# Designing a minibinder for a DUF4440 protein

The target is a DUF4440 domain-containing protein from Bacillota.

Target sequence: MNNVMEISEKIWKSLKEIDSDTLMDLVHSNAVFVHMGVTLSRDEEINIIKSREIIYKHVAFEEKTIHEFDTTVILLNKVKLTAIVSGNEVINPFVVTEIYTKINEELKLASFSYTRINY

Starting binder: MTVQEKMEAVYRKFLRELAKARSADEVKRVYRDGSQELAATVIRHLLSDYNDEEIARGVATFHDIKRAMVRLRNAALRYFGANPKDAGDGFYV

The two are predicted to dock like this:
Amino acid sequence: MNNVMEISEKIWKSLKEIDSDTLMDLVHSNAVFVHMGVTLSRDEEINIIKSREIIYKHVAFEEKTIHEFDTTVILLNKVKLTAIVSGNEVINPFVVTEIYTKINEELKLASFSYTRINY
Amino acid sequence: MTVQEKMEAVYRKFLRELAKARSADEVKRVYRDGSQELAATVIRHLLSDYNDEEIARGVATFHDIKRAMVRLRNAALRYFGANPKDAGDGFYV
Repeated sequence: MNNVMEISEKIWKSLKEIDSDTLMDLVHSNAVFVHMGVTLSRDEEINIIKSREIIYKHVAFEEKTIHEFDTTVILLNKVKLTAIVSGNEVINPFVVTEIYTKINEELKLASFSYTRINY
Repeated sequence: MTVQEKMEAVYRKFLRELAKARSADEVKRVYRDGSQELAATVIRHLLSDYNDEEIARGVATFHDIKRAMVRLRNAALRYFGANPKDAGDGFYV
């Protein structure tokens, strides 16, 4: 039984390293990624990452909480994401909601949503 | 060039490419390419250090253009005998 924390760490690493094969393995094909109200399919997210139009330079994990259900796990990651956008380094604070569902005894990511923290 | 002007340029390119499509598979490819470019444009805008009002205007423009592109894709898919439900976007209600 895979630990959801280990799966999440692999996903974040793959977003940074542009490891599309690992992303397609860990992320359900019907999954959605939401960026502050903008919804992408899994394949749209992967293609944007592969294009390097947005480069994940660093993720600082500040808090993590887990909510477990029978077949579903919700992980809340409070992060500061350092990204390179149009050649410029930007740092943004988020709570990222990660929803996992069990498929064939394995957890797969179903939803990955960035909510900007307004300080 | 404003983010709105960038997104309008993406939309115009989408219209030109959609007019050339000769099959449902080509419609799907044209939509995928345009949708990805539109999404990248708005996400870069969202990550930038603009004020809230400029962010909101960019997001509103994205949604207007995305809605138009989805409607046109679905119409083109039906023209070629395909079911828009199979496009992979989930179900619109």

Every structure and binding effect described here is computed rather than measured.

## Helix 2 and its neighbours

Q: Is the Q36S, S48M variant going to bind the target worse than the starting binder?

A: No, it is predicted to bind far better, and becomes the working design. On helix 2, S36 keeps the hydrogen bond to target N47 and adds one to the target's E44 backbone. M48 rests against target V85 and N88, where serine only grazed V85. Either substitution could account for the gain.

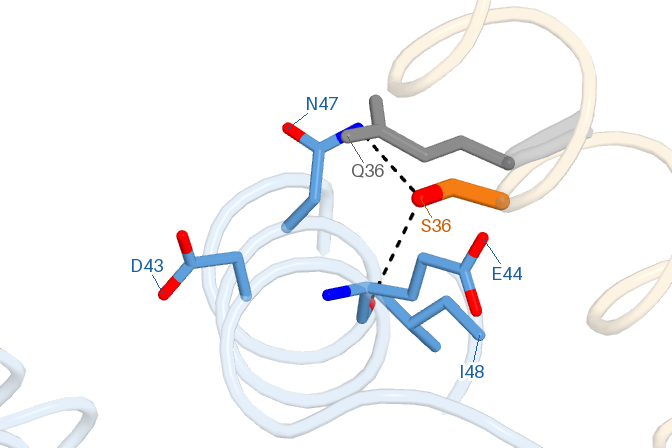
Q36S, with the old side chain gray, the new one orange, and target D43, E44, N47 and I48 blue. Each close-up shows one of several predicted models, with close polar atoms joined by dashes; the text goes by what most predictions agree on, which may be fewer bonds.

Q: Is I43V with V59E deleterious to binding?

A: Yes, the pair is predicted to be deleterious. The shorter V43 keeps target H35 and I54 but no longer reaches target V38. On helix 3, E59 adds a hydrogen bond to the target's G37 backbone, apparently too little to compensate.

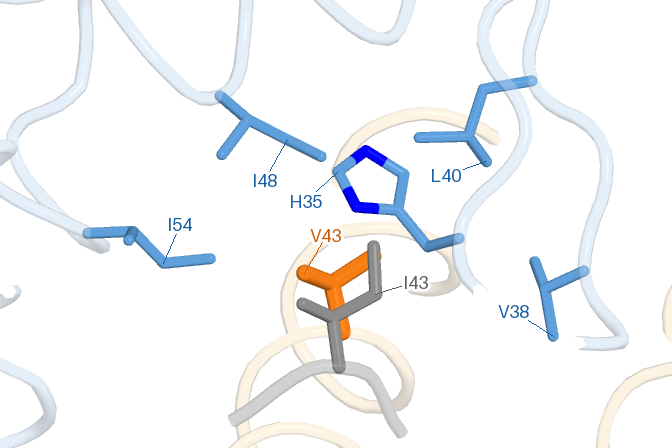
I43V beside target H35, V38 and I54.

Q: How does F62I with K66M compare with the working design in affinity?

A: It falls far short in the prediction. Helix 3 seems to lose its footing: I62 only brushes target V38, where the phenylalanine ring sat, and uncharged M66 gives up both the salt bridge to target E44 and the hydrogen bond to the target's T39 backbone.

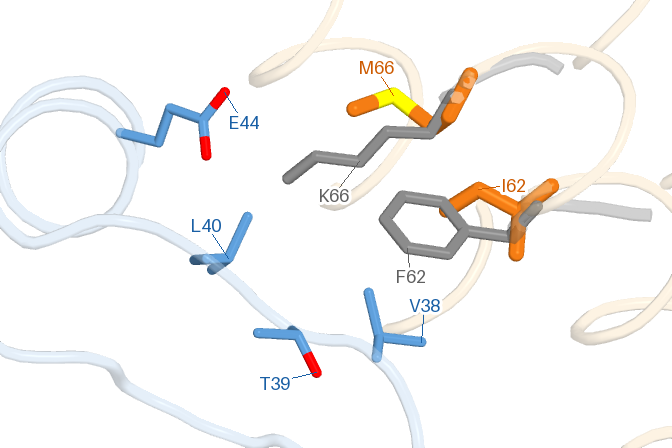
F62I and K66M with target V38, T39, L40 and E44.

Q: Would R32E with I43M make a stronger or a weaker candidate?

A: A much weaker one, as modelled. Like valine, M43 loses target V38. E32 drops arginine's faint contacts with target D43 and N47, and its negative charge may be unwelcome near the target's acidic D43 and E44.

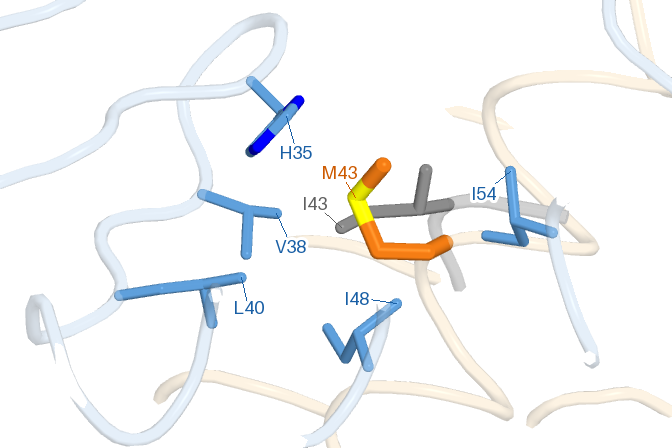
I43M near target H35, V38 and I54.

Q: Would A39L with V59A tighten or loosen the grip on the target?

A: It is predicted to loosen it greatly. A39 normally sits against target L40, and V59 against target G37. Leucine may be too bulky for the first spot, but the variant cannot be placed reliably on the target, so that remains a guess.

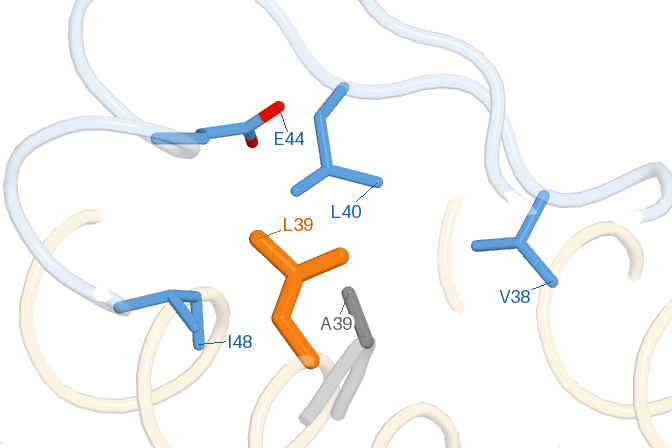
A39L with target V38, L40, E44 and I48.

Q: Does I43R with Y50V improve or worsen binding?

A: It worsens predicted binding sharply. R43 finds a salt bridge to target E45 and a hydrogen bond to target Y56, yet loses target V38. In the loop after helix 2, V50 abandons tyrosine's contacts with target M36 and R116. Placing a charge among hydrophobic residues may cost more than the new bonds repay.

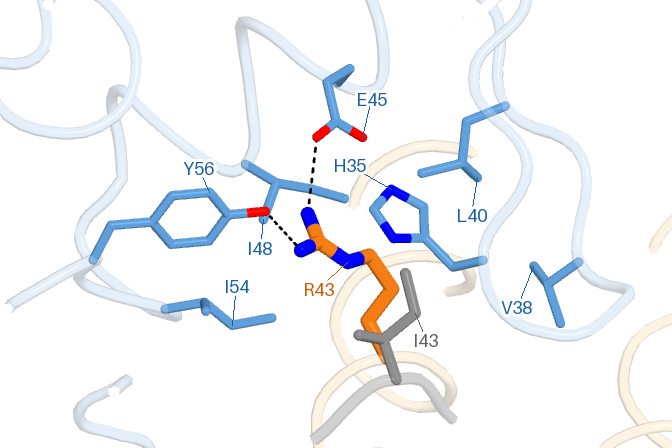
I43R among target H35, L40, E45, I54 and Y56.

Q: Is the S36L, H63Q variant going to bind worse?

A: Yes, far worse, by the prediction. L36 lies against target N47 and I48, but has no hydroxyl to bond with target N47 or the target's E44 backbone, a plausible cause. On helix 3, Q63 makes only glancing contact, as histidine did.

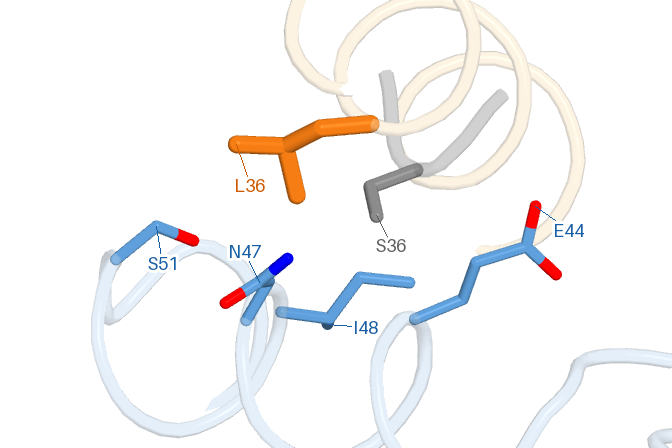
S36L beside target E44, N47, I48 and S51.

## Helix 3, the loops and the interface edges

Q: Is V70I with Y92P deleterious to binding?

A: No, it is predicted to be neutral, and the working design stays unchanged. Neither binder position, 70 in helix 3 or 92 in the tail, holds a lasting target contact before or after.

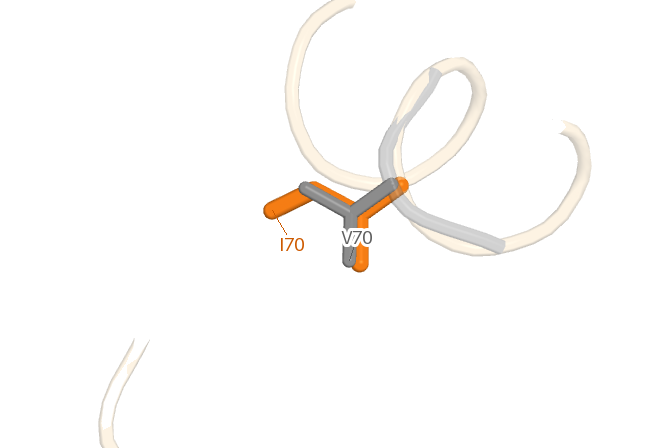
V70I, with no target residue close enough to draw.

Q: How does D33N with K66Y compare with the working design?

A: Its expected affinity falls short. On helix 2, N33 loses aspartate's hydrogen bond to target N47. Y66, like methionine earlier, forfeits lysine's links to target T39 and E44, suggesting that a positive charge suits this position.

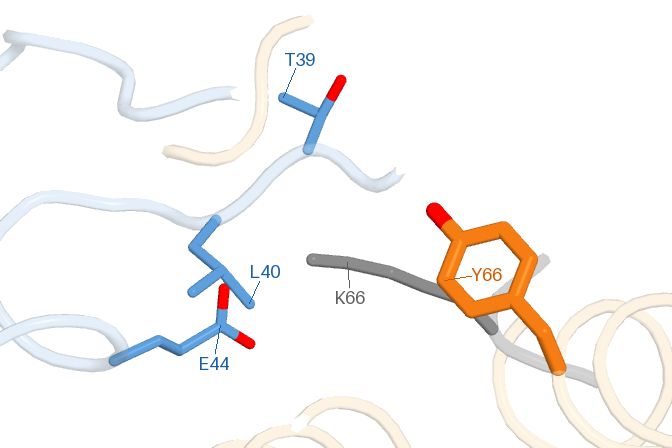
K66Y with target T39, L40 and E44.

Q: Would Y50E with G90L be a stronger or a weaker candidate?

A: Weaker, the prediction suggests. E50 loses the ring's contacts with target M36 and R116, and forms no salt bridge to that arginine despite its opposite charge. In the tail, L90 gives up only a slight touch on target N30.

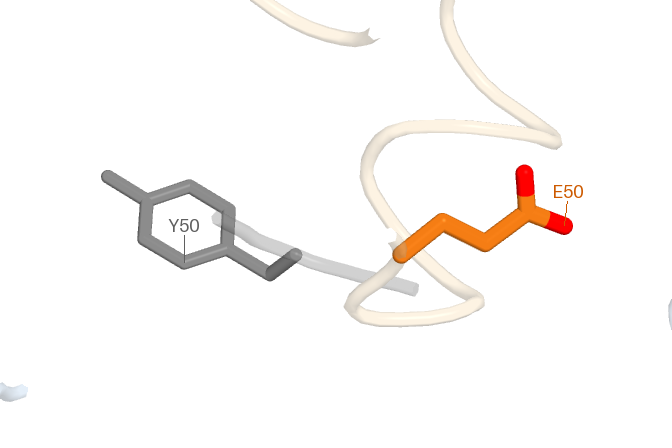
Y50E, with the old binder laid onto the new pose and no target residue close enough to draw.

Q: Would D33Y with F62W tighten or loosen the grip?

A: Loosen it, as computed. The larger W62 covers target T39 as well as V38, but Y33 loses the hydrogen bond to target N47. The binder's S36 and L47 also shed some packing, so the wider ring may not make up the difference.

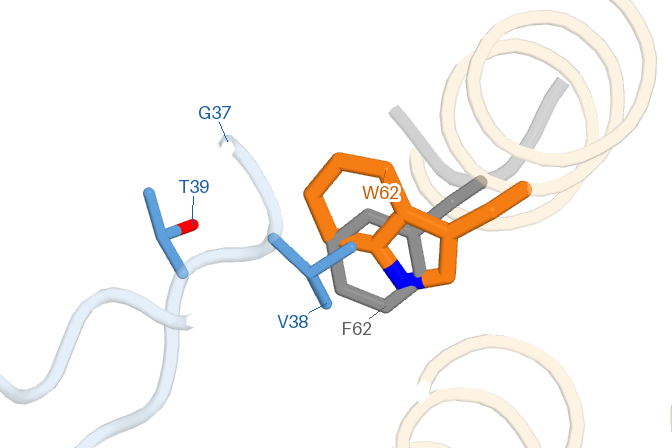
F62W beside target G37, V38 and T39.

Q: Does V59D with D89N improve or worsen binding?

A: It worsens modelled binding. N89 removes a negative charge close to target E44, which ought to help. However, D59 loses valine's contact with target G37, and the binder's K66 loses its bond to the target's T39 backbone. Those losses may outweigh the relief.

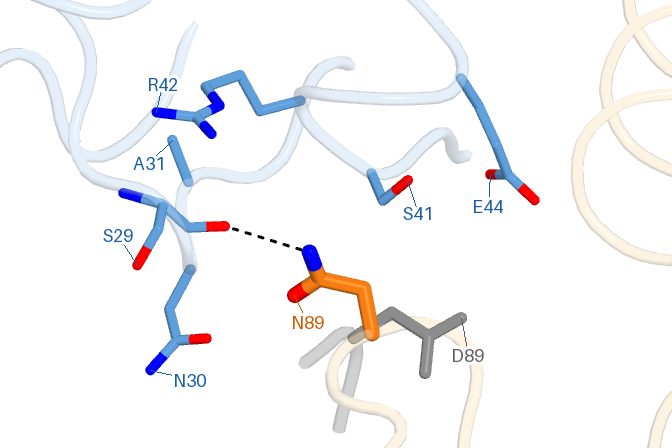
D89N near target S29, N30, A31, S41 and E44.

Q: Is the R32L, H63Y variant going to bind worse?

A: No, it is predicted to bind better, and both substitutions join the working design. Two marginal positions become engaged: L32 settles against target D43 and E44, while Y63 hydrogen-bonds to target T39 and the backbones of target G37 and T39. Tyrosine's longer reach and hydroxyl plausibly suit these exposed groups, though the credit cannot be divided.

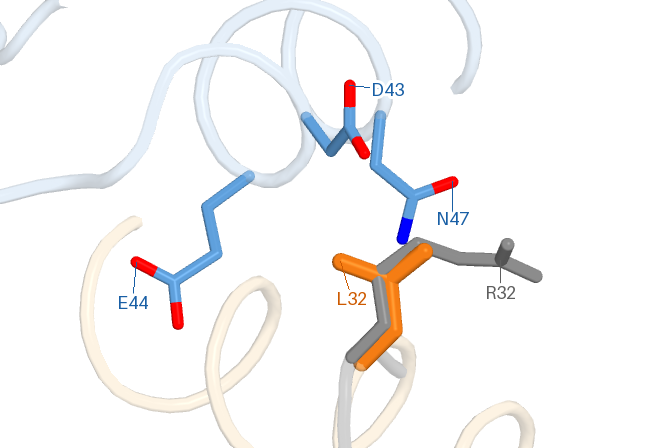
R32L with target D43, E44 and N47.

## Along helix 2 and into the following loop

Q: Is I43L with R44W deleterious to binding?

A: Yes, severely so in the prediction. Even leucine, an isomer of isoleucine, loses target V38, hinting that shape matters here. W44 keeps target V85 and hydrogen-bonds to target S86, but surrenders target I54 and the salt bridge to target E53.

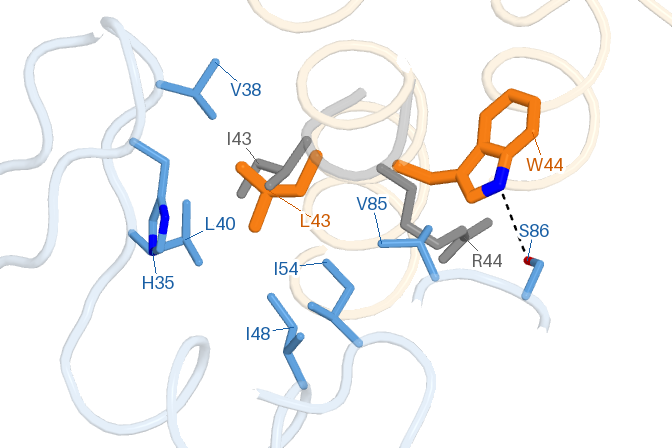
I43L and R44W among target H35, V38, I54, V85 and S86.

Q: How does S35G with V59E compare with the working design?

A: Its predicted affinity falls far short. Glycine removes the hydroxyl that bonds to target E44 and may destabilize helix 2, while E59 puts a charge where valine skimmed target M36, G37 and V38. No trustworthy complex emerges to test either explanation.

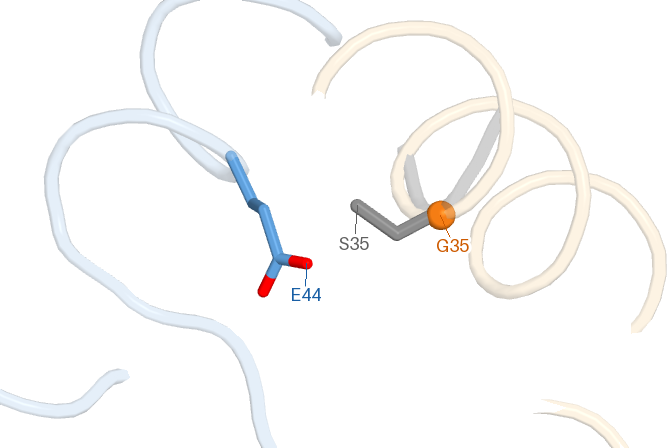
S35G with target E44.

Q: Would R44K with D49N be a stronger or a weaker candidate?

A: Stronger, as modelled, so the working design takes both. K44 preserves the salt bridge to target E53 and the contacts with target I54 and V85. N49 makes a backbone hydrogen bond with target R116, which aspartate lacked. The binder's L46 gains one too, and its Y50 bonds to target N92, suggesting that the whole segment seats better.

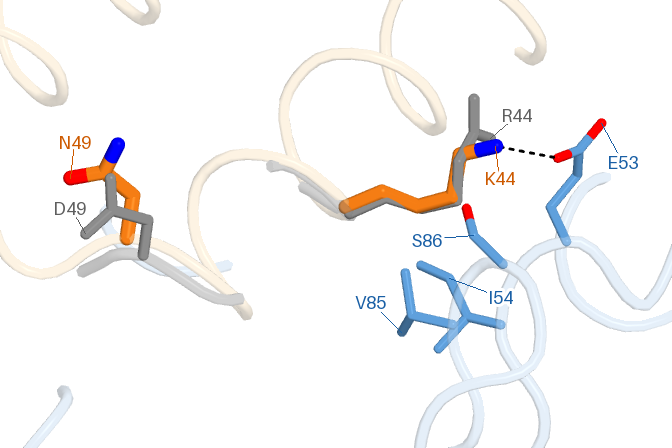
R44K and D49N with target E53, I54, V85 and S86.

Q: Would L46D with N49W tighten or loosen the grip?

A: It is expected to loosen it. Both positions lose their backbone hydrogen bonds with target R116. D46 still meets target M36, though a carboxylate is probably a poor partner for methionine, and W49 finds no consistent contact.

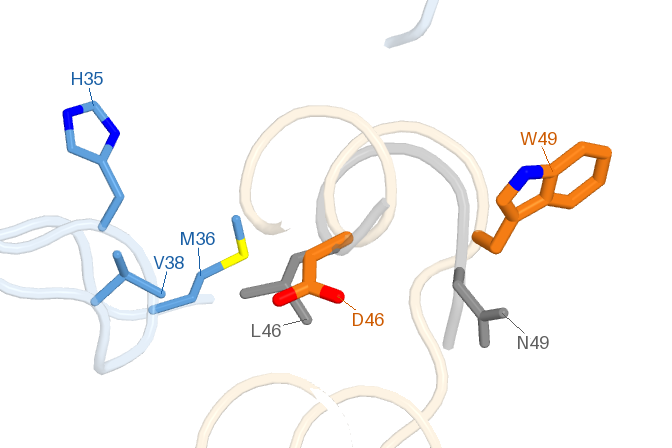
L46D and N49W with target H35, M36 and V38.

Q: Does L47P with Y50F improve or worsen binding?

A: It greatly worsens predicted binding. P47 loses leucine's packing against target M36 and I54 and its backbone bond to target N92; proline lacks an amide hydrogen and may distort the helix end. F50 still leans on target R116 but, without a hydroxyl, drops its own bond to target N92.

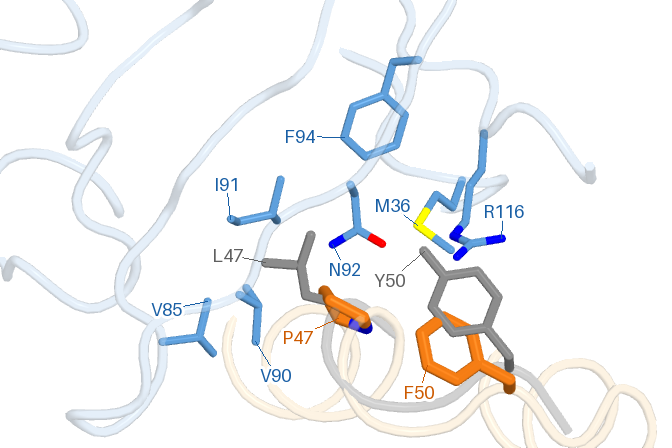
L47P and Y50F near target M36, V90, N92 and R116.

## The whole interface

The best design overall carries R32L, Q36S, R44K, S48M, D49N and H63Y, and is predicted to bind far better than the start.

Final binder: MTVQEKMEAVYRKFLRELAKARSADEVKRVYLDGSSELAATVIKHLLMNYNDEEIARGVATFYDIKRAMVRLRNAALRYFGANPKDAGDGFYV

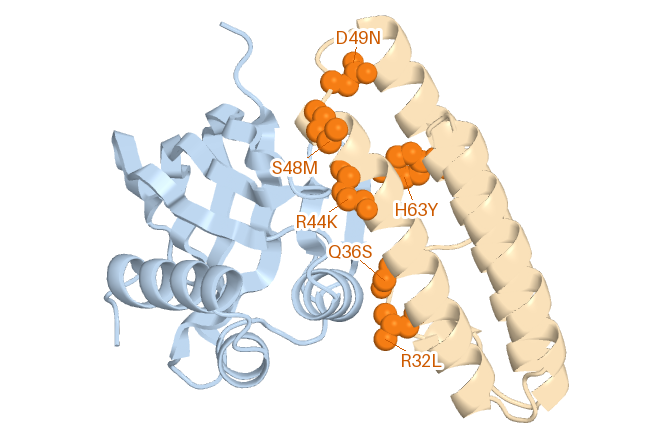
The final complex, with the target pale blue, the binder pale orange and side chains that differ from the start as orange spheres.

The predictions favor a hydrophobic face on helix 2: small A39 against target L40, isoleucine at binder position 43 across target H35, V38 and I54, L46 and L47 on target M36, and M48 on target V85. L32 extends the packing to target D43 and E44, and helix 3 adds aromatic F62 on target V38.

Around that face, they favor well-placed polar groups. The binder's S35 and S36 bond to target E44 and N47, and its positive K44 and K66 pair with target E53 and E44. Binder N49 and Y50 engage target R116 and N92, while binder Y63 reaches target G37 and T39.

Because substitutions come in pairs, each single preference is an inference. Still, the predictions argue against replacing the binder's I43, enlarging its A39, removing its positive charges at 44 and 66, or stripping its hydroxyls at 35, 36 and 50. They also disfavor acids at binder positions 46 and 59 and proline at 47.